User: A cysteine lies among aromatic rings and acidic side chains in the helical binding site of this target, a YlbF family regulator from Kiritimatiellia bacterium.

The target sequence: MKKELPIANHSPVLQKTAELCQTILEQPAYLRMRDDIMAFLQNEEARAQYEDLCTLQENLHRKQDEGAVISDEEMEAFEQAEALFLASPQAVPFIEAQQSMHEIESEIMEYVRRTFELGRVPQESDFEGGSCGEGCGCHG

The starting 65-residue minibinder: SKEEILEAARAELEAIKRALDFVTYILENGGGGSGYYYLRNAELSLFRDYQRLKRFIRRLEESDD

In silico complex, binder last:
């Protein structure tokens, strides 16, 4: 930032942004997402199962990148580790909370991006092309 | 037909691979912060789906049909 930049540009834009953030924090959906994430982070067993699953995936992905074939036995082990993690009560709520938080952030950022592109405040119909969410069923 | 299924499955496999590579690239290049677990979860799911579809294609190619 140059010295003369309005680093404290407390213009109405920043004030409205703070109001937006406050509104997010007051949503019951946000409170549920926060609780679900904290429940996962506070559960050492669930975290360990998640980290073991991630480590296994990383090792298999590296093996594939080196040109090796991942055996049916190796894939079965990965699927068993996934099932173990998903059997934890905290797992599905944690996954869904992370996805929901990402979706909220993306919608807000898309609203801002479209404002600059259109030169006007977007209408709901202006979002029918969504970014990462369009047509892909595999977004986390 | 078998050939139509294989063509569609191979196209889907390529699409999943592109998505997986993109997510892995972001994670390796500092995709942390509030998006880290979201991206990790996406990577796990894409990896699973890629491997399952690859196995499906292999088995269909080997079928006596």
């Amino acid at each position: 930032m140059k010295k003369e930049l309005p680093i404290a540009n407390h213009s109405p834009v920043l004030q409205k942004t703070a109001e937006l953030c406050q509104t997010i924090l007051e949503q019951p959906a946000y409170l549920r997402m926060r609780d679900d994430i904290m429940a996962f982070l506070q559960n050492e067993e669930a975290r360990a199962q998640y980290e073991d699953l991630c480590t296994l995936q990383e090792n298999l992905h590296r093996k594939q990148d080196e040109g090796a074939v991942i055996s049916d036995e190796e894939m079965e082990a990965f699927e068993q580790a996934e099932a173990l993690f998903l059997a934890s009560p905290q797992a599905v709520p944690f996954i869904e909370a992370q996805q929901s938080m990402h979706e909220i952030e993306s919608e807000i950022m898309e609203y801002v991006r479209r404002t600059f592109e259109l030169g006007r405040v977007p209408q709901e119909s202006d979002f029918e092309g969504g970014s990462c969410g369009e047509g892909c069923g595999c977004h986390g | 037909s078998k050939e139509e299924i294989l063509e569609a499955a191979r196209a889907e496999l390529e699409a999943i691979k592109r998505a997986l590579d993109f997510v892995t690239y972001i994670l390796e290049n500092g995709g942390g912060g509030s998006g880290y677990y979201y991206l990790r979860n996406a990577e796990l799911s894409l990896f699973r789906d890629y491997q399952r579809l690859k196995r499906f294609i292999r088995r269909l190619e080997e079928s006596d049909d």

How do the two meet?

Expert: Mostly through the binder's second helix, with its first helix resting against target His61. All structures and outcomes here are computed estimates, and none has been measured. Each step makes a substitution in the running best and is compared with it.

User: I'm deciding whether to order the variant with phenylalanine in place of binder Tyr37. Does it bind better or worse than the running best?

Expert: Neither, it's predicted to be about the same. Both rings, on the second helix, lie against target Leu41, Tyr50, Phe94 and Gln98, so the hydroxyl seems dispensable. Tyr37 stays.

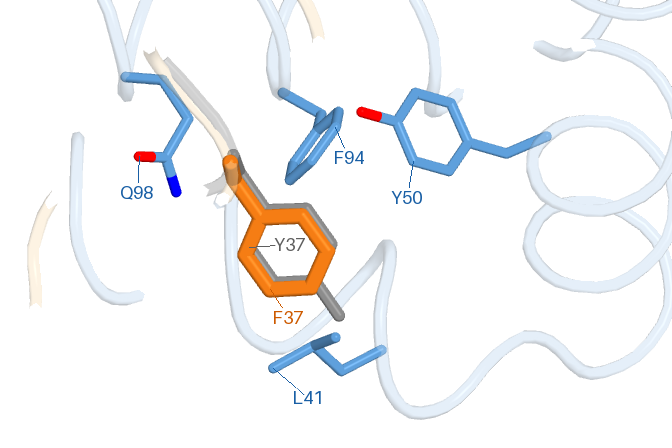
Phenylalanine in place of binder Tyr37, by target Leu41, Tyr50, Phe94 and Gln98, with the old side chain gray, the new one orange and target residues blue. Each close-up shows one of several predicted models, with close polar atoms joined by dashes; only those that persist from model to model count as bonds in the text.

User: Estimate whether tyrosine in place of binder Arg40 improves, impairs or maintains binding.

Expert: It likely impairs it severely. A turn further along the helix, Arg40 hydrogen-bonds to target Gln57 and the backbone of Cys54, forms a salt bridge with Glu58 and touches Tyr50. The variant has no reliable modelled placement, perhaps because a rigid, neutral ring cannot reproduce that network.

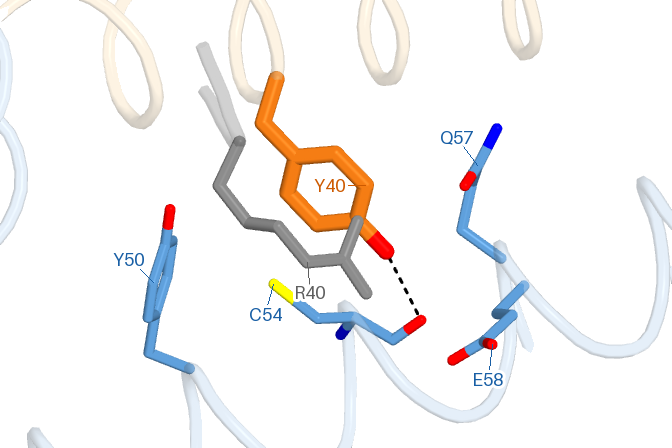
Tyrosine in place of binder Arg40, with target Tyr50, Cys54, Gln57 and Glu58.

User: How's binding affected by serine in place of binder Phe47?

Expert: Very negatively, the predictions say. From the middle of the second helix, Phe47 nestles among target Gln57, Leu60, His61, Ile70, Met75 and Phe78. Small, polar serine would presumably leave that largely greasy pocket empty, and no convincing complex emerges.

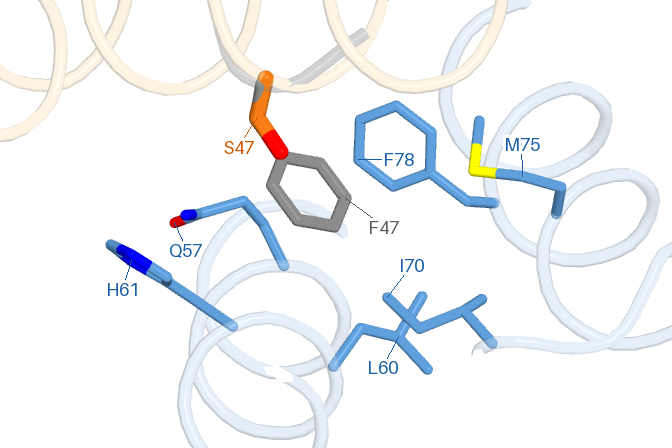
Serine in place of binder Phe47, overlaid on the earlier design's pose, with target Leu60, His61, Ile70, Met75 and Phe78.

User: True or false: glutamine in place of binder Glu43 weakens predicted binding.

Expert: False, predicted binding strengthens. Either side chain rests against target Gln57, so the contacts don't explain the gain. Shedding a negative charge may help on a surface with acidic residues such as target Glu58. Gln43 joins the running best.

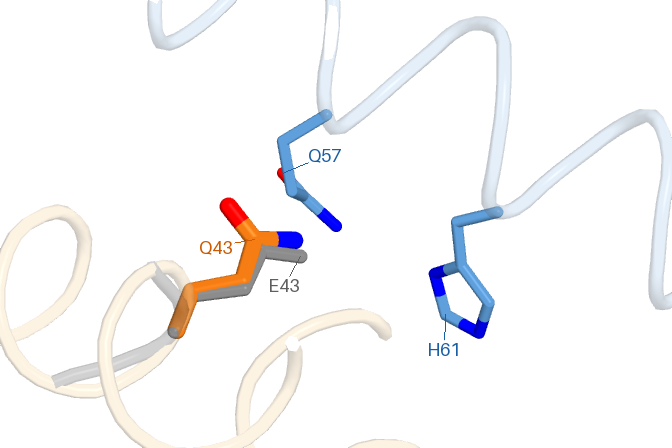
Glutamine in place of binder Glu43, with target Gln57 and His61.

User: What would you expect from tryptophan in place of binder Asn41?

Expert: Expect much weaker binding. Asn41 hydrogen-bonds to target Tyr50. Tryptophan trades that bond for packing against target Tyr50, Phe85, Leu86 and Ile95. Meanwhile binder Tyr37 loses target Leu41, and the salt bridge to target Asp72 passes from binder Arg58 to Arg55. The bulky ring may be nudging the helix out of position, so Asn41 stays.

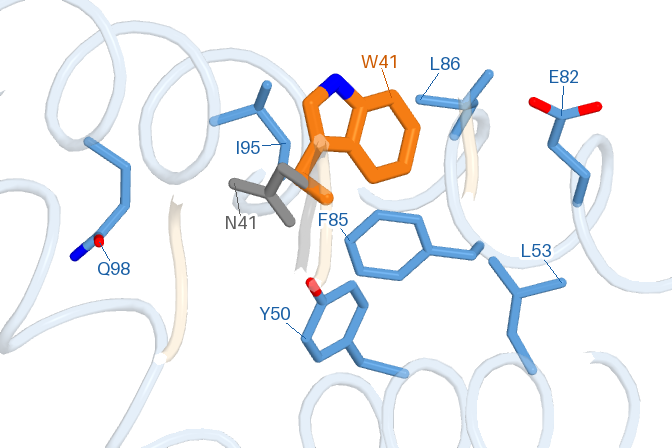
Tryptophan in place of binder Asn41, with target Tyr50, Phe85, Leu86 and Ile95.

User: Does isoleucine in place of binder Leu44 bind better or worse than the running best?

Expert: Better; predicted binding improves. In the running best, Leu44 sits at the center of the interface against target Tyr50, Leu53, Cys54 and Gln57. Isoleucine keeps Leu53 and Gln57 and exchanges the others for Phe78. Its branched shape may fit this hydrophobic patch more snugly, and the gain comes despite binder Arg58 losing its salt bridge to target Asp72. Ile44 is carried forward.

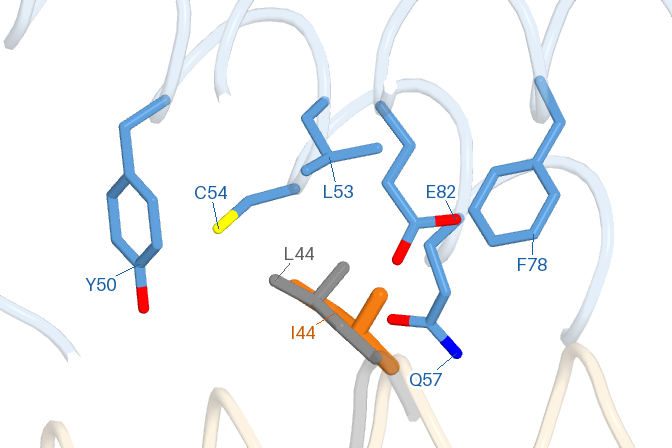
Isoleucine in place of binder Leu44, with target Tyr50, Leu53, Cys54, Gln57 and Phe78.

User: Estimate the effect of asparagine in place of binder Arg48.

Expert: It likely impairs binding. Arg48 lies along target Phe78 and forms a salt bridge with Glu82. Asparagine still touches Phe78 but offers Glu82 only a neutral hydrogen bond. Binder Arg58 regains target Asp72, apparently without making up for the lost charge pair. Arg48 stays.

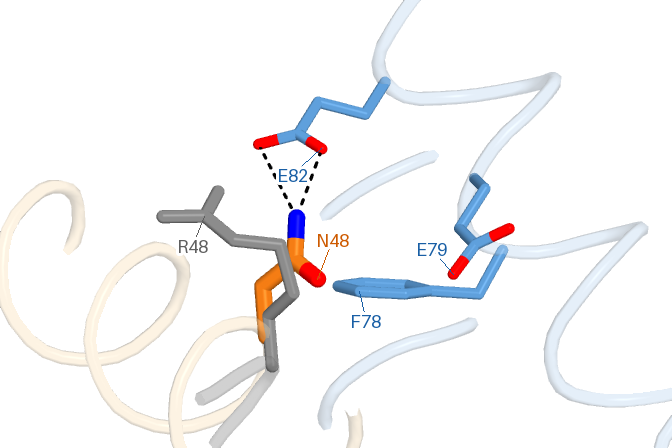
Asparagine in place of binder Arg48, with target Phe78, Glu79 and Glu82.

User: With Gln43 and Ile44 present, how's binding affected by phenylalanine in place of binder Tyr37?

Expert: It isn't, really, according to the predictions. Both side chains cover target Tyr50, Phe94 and Gln98, again suggesting that the ring does the work. The running best keeps its tyrosine.

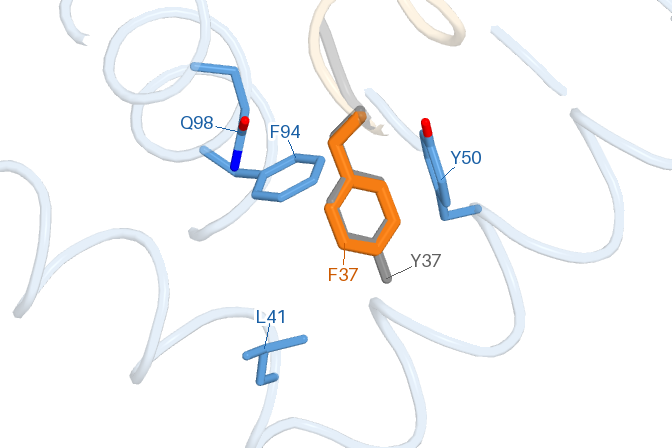
Phenylalanine in place of binder Tyr37, with target Leu41, Tyr50, Phe94 and Gln98.

User: True or false: serine in place of binder Phe47 weakens predicted binding in the current running best.

Expert: True, it is predicted to become weaker. Serine hydrogen-bonds to target Gln57 and still touches Phe78, but gives up the ring's contact with Leu60 and His61. The disturbance seems to spread: binder Arg40 loses its hydrogen bond to the target's Cys54 backbone, and binder Gln51 its bond to target Gln64. Binder Asp21 gains a bond to target His61, but sits near the like-charged Asp65. Phe47 stays.

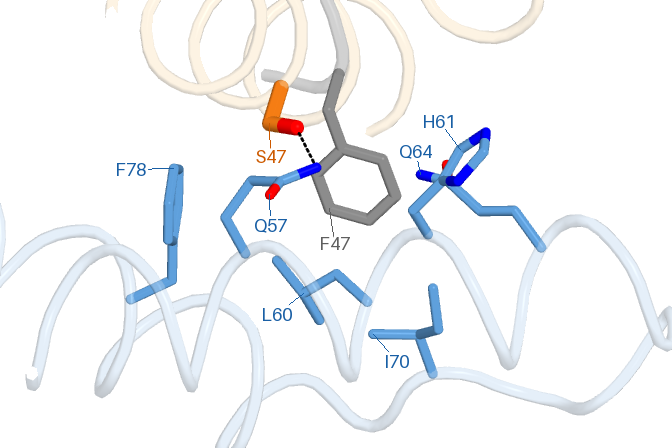
Serine in place of binder Phe47, with target Gln57, Leu60, His61, Gln64 and Phe78.

User: What would you expect from histidine in place of binder Arg52?

Expert: Expect roughly unchanged binding. Toward the far end of the second helix, arginine's salt bridge to target Glu79 becomes a hydrogen bond from histidine. A polar partner seems sufficient at this edge of the interface. The running best retains Arg52.

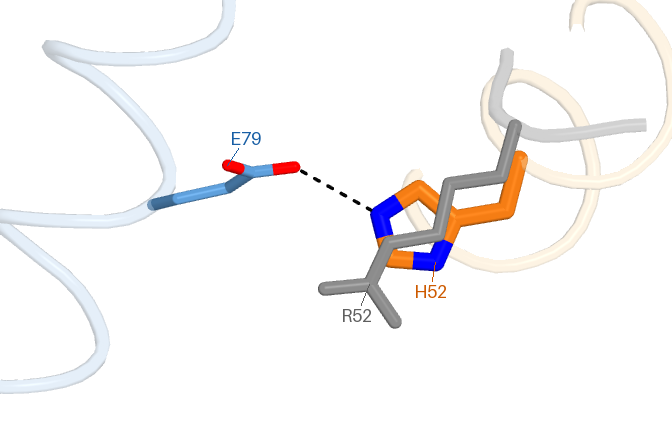
Histidine in place of binder Arg52, with target Glu79.

User: Is a variant with alanine in place of binder Ile44 better or worse than the running best?

Expert: Far worse; predicted binding drops sharply. Isoleucine fills the space against target Leu53, Gln57 and Phe78, whereas the alanine variant finds no dependable binding position. A lone methyl group probably leaves a cavity where both leucine and isoleucine supply hydrophobic bulk.

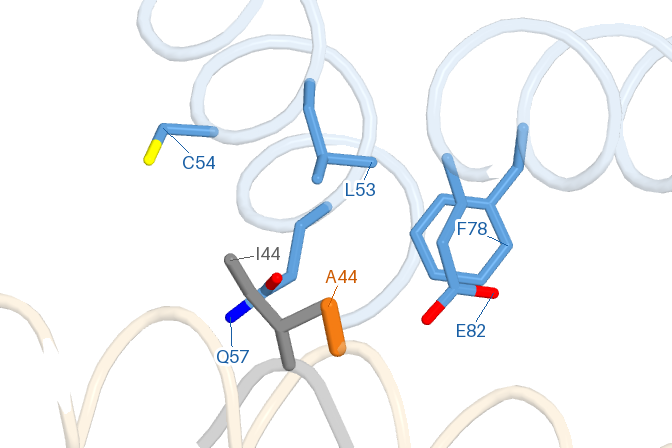
Alanine in place of binder Ile44, with target Leu53, Gln57 and Phe78.

User: Estimate what isoleucine in place of binder Phe47 does to binding.

Expert: It likely impairs it badly. The ring's packing against target Gln57, Leu60, His61 and Phe78 gives way to a complex that cannot be modelled with confidence. Taken with serine, this suggests that the pocket needs the size or flat shape of phenylalanine, and that being hydrophobic is not enough.

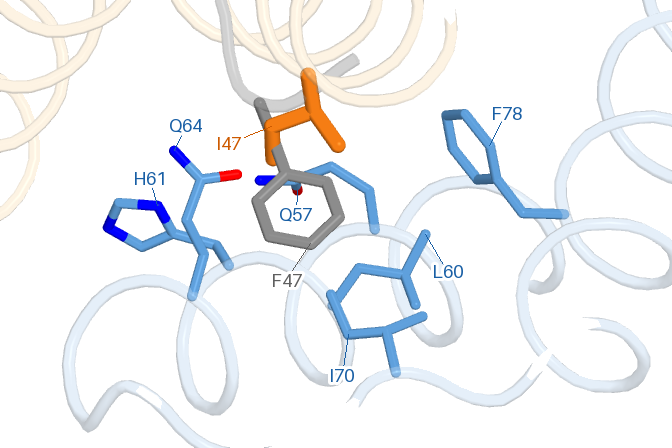
Isoleucine in place of binder Phe47, with target Gln57, Leu60, His61 and Phe78.

User: How's binding affected by asparagine in place of binder Arg40?

Expert: Negatively, and by a large predicted margin. Asparagine hydrogen-bonds to target Tyr50, but arginine's links to Cys54, Gln57 and Glu58 all vanish. Since tyrosine also fares poorly, the position probably depends on arginine's combination of reach, positive charge and hydrogen-bond donors.

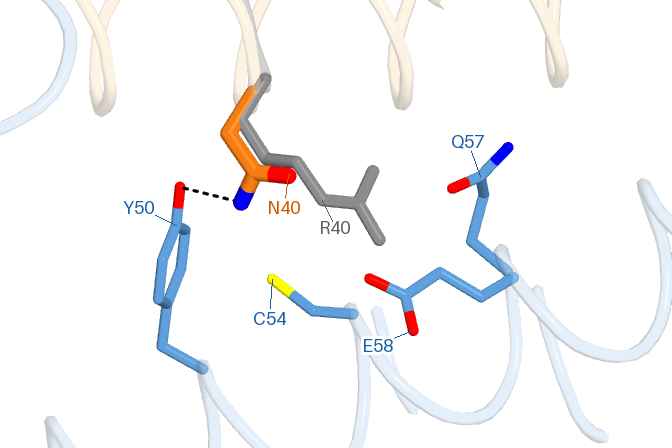
Asparagine in place of binder Arg40, with target Tyr50, Cys54, Gln57 and Glu58.

User: True or false: arginine in place of binder Tyr37 weakens predicted binding.

Expert: True, predicted binding falls. Arginine keeps contact with target Gln98 but leaves Tyr50 and Phe94, although binder Ile44 picks up target Cys54. Given that phenylalanine is tolerated, the likely cost is losing a ring against the target's aromatic patch. Tyr37 stays.

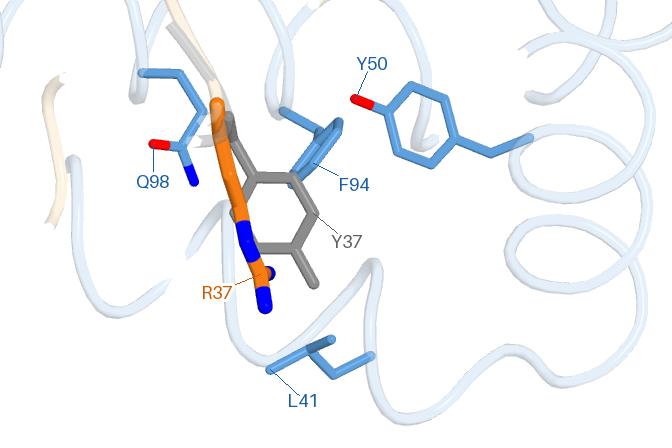
Arginine in place of binder Tyr37, with target Tyr50, Phe94 and Gln98.

User: What would you expect from aspartate in place of binder Thr24?

Expert: Expect weaker binding, likely. Thr24, on the first helix, leans on target His61. Aspartate hydrogen-bonds to that histidine but brings a negative charge close to target Asp65, and the repulsion may outweigh the new bond. Thr24 stays.

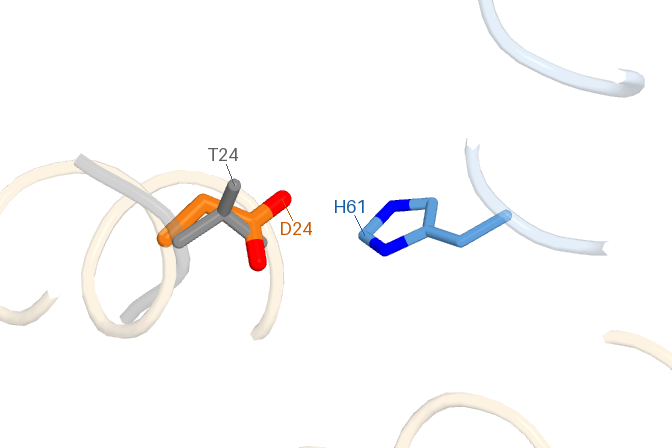
Aspartate in place of binder Thr24, with target His61.

User: Would tyrosine in place of binder Leu39 bind better or worse than the running best?

Expert: Better; binding is predicted to improve. Leu39, on the second helix, has no consistent contact with the target, and tyrosine only grazes target His102. So faint a contact leaves the gain largely unexplained. Tyr39 enters the running best.

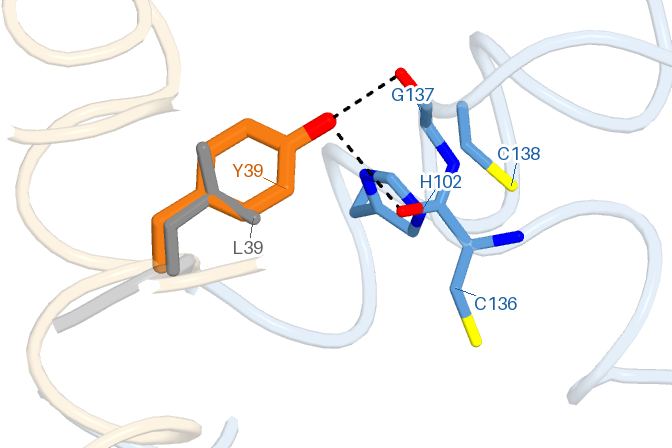
Tyrosine in place of binder Leu39, with target His102, Cys136, Gly137 and Cys138.

User: Which design comes out best overall?

Expert: The one with tyrosine in place of Leu39, glutamine in place of Glu43 and isoleucine in place of Leu44. Its interface is confidently modelled, and its predicted binding is far better than the starting design's.

Its sequence: SKEEILEAARAELEAIKRALDFVTYILENGGGGSGYYYYRNAQISLFRDYQRLKRFIRRLEESDD

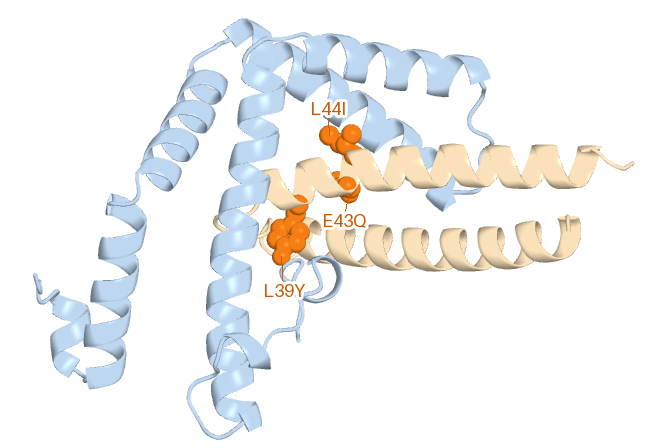
The whole final complex, with the target pale blue, the binder pale orange and the side chains that differ from the start as orange spheres.

User: What does this target want from a binder?

Expert: The predictions favor a helix anchored by binder Arg40, Ile44 and Phe47. The arginine ties together target Cys54, Gln57 and Glu58, the isoleucine fills in against Leu53 and Phe78, and the phenylalanine occupies the pocket by Leu60 and His61.

Around that core, they favor an aromatic ring at binder position 37, a small hydrogen-bonding asparagine at 41, neutral glutamine at 43 and a positive charge at 48 facing target Glu82. Position 52 accepts arginine or histidine, and tyrosine is preferred at 39 for unclear reasons.

They argue against shrinking the hydrophobic anchors, replacing Arg40, putting tryptophan at 41 or placing an acidic side chain at 24, near target Asp65. In these models, a new hydrogen bond does not make up for a lost anchor or a clash of charges.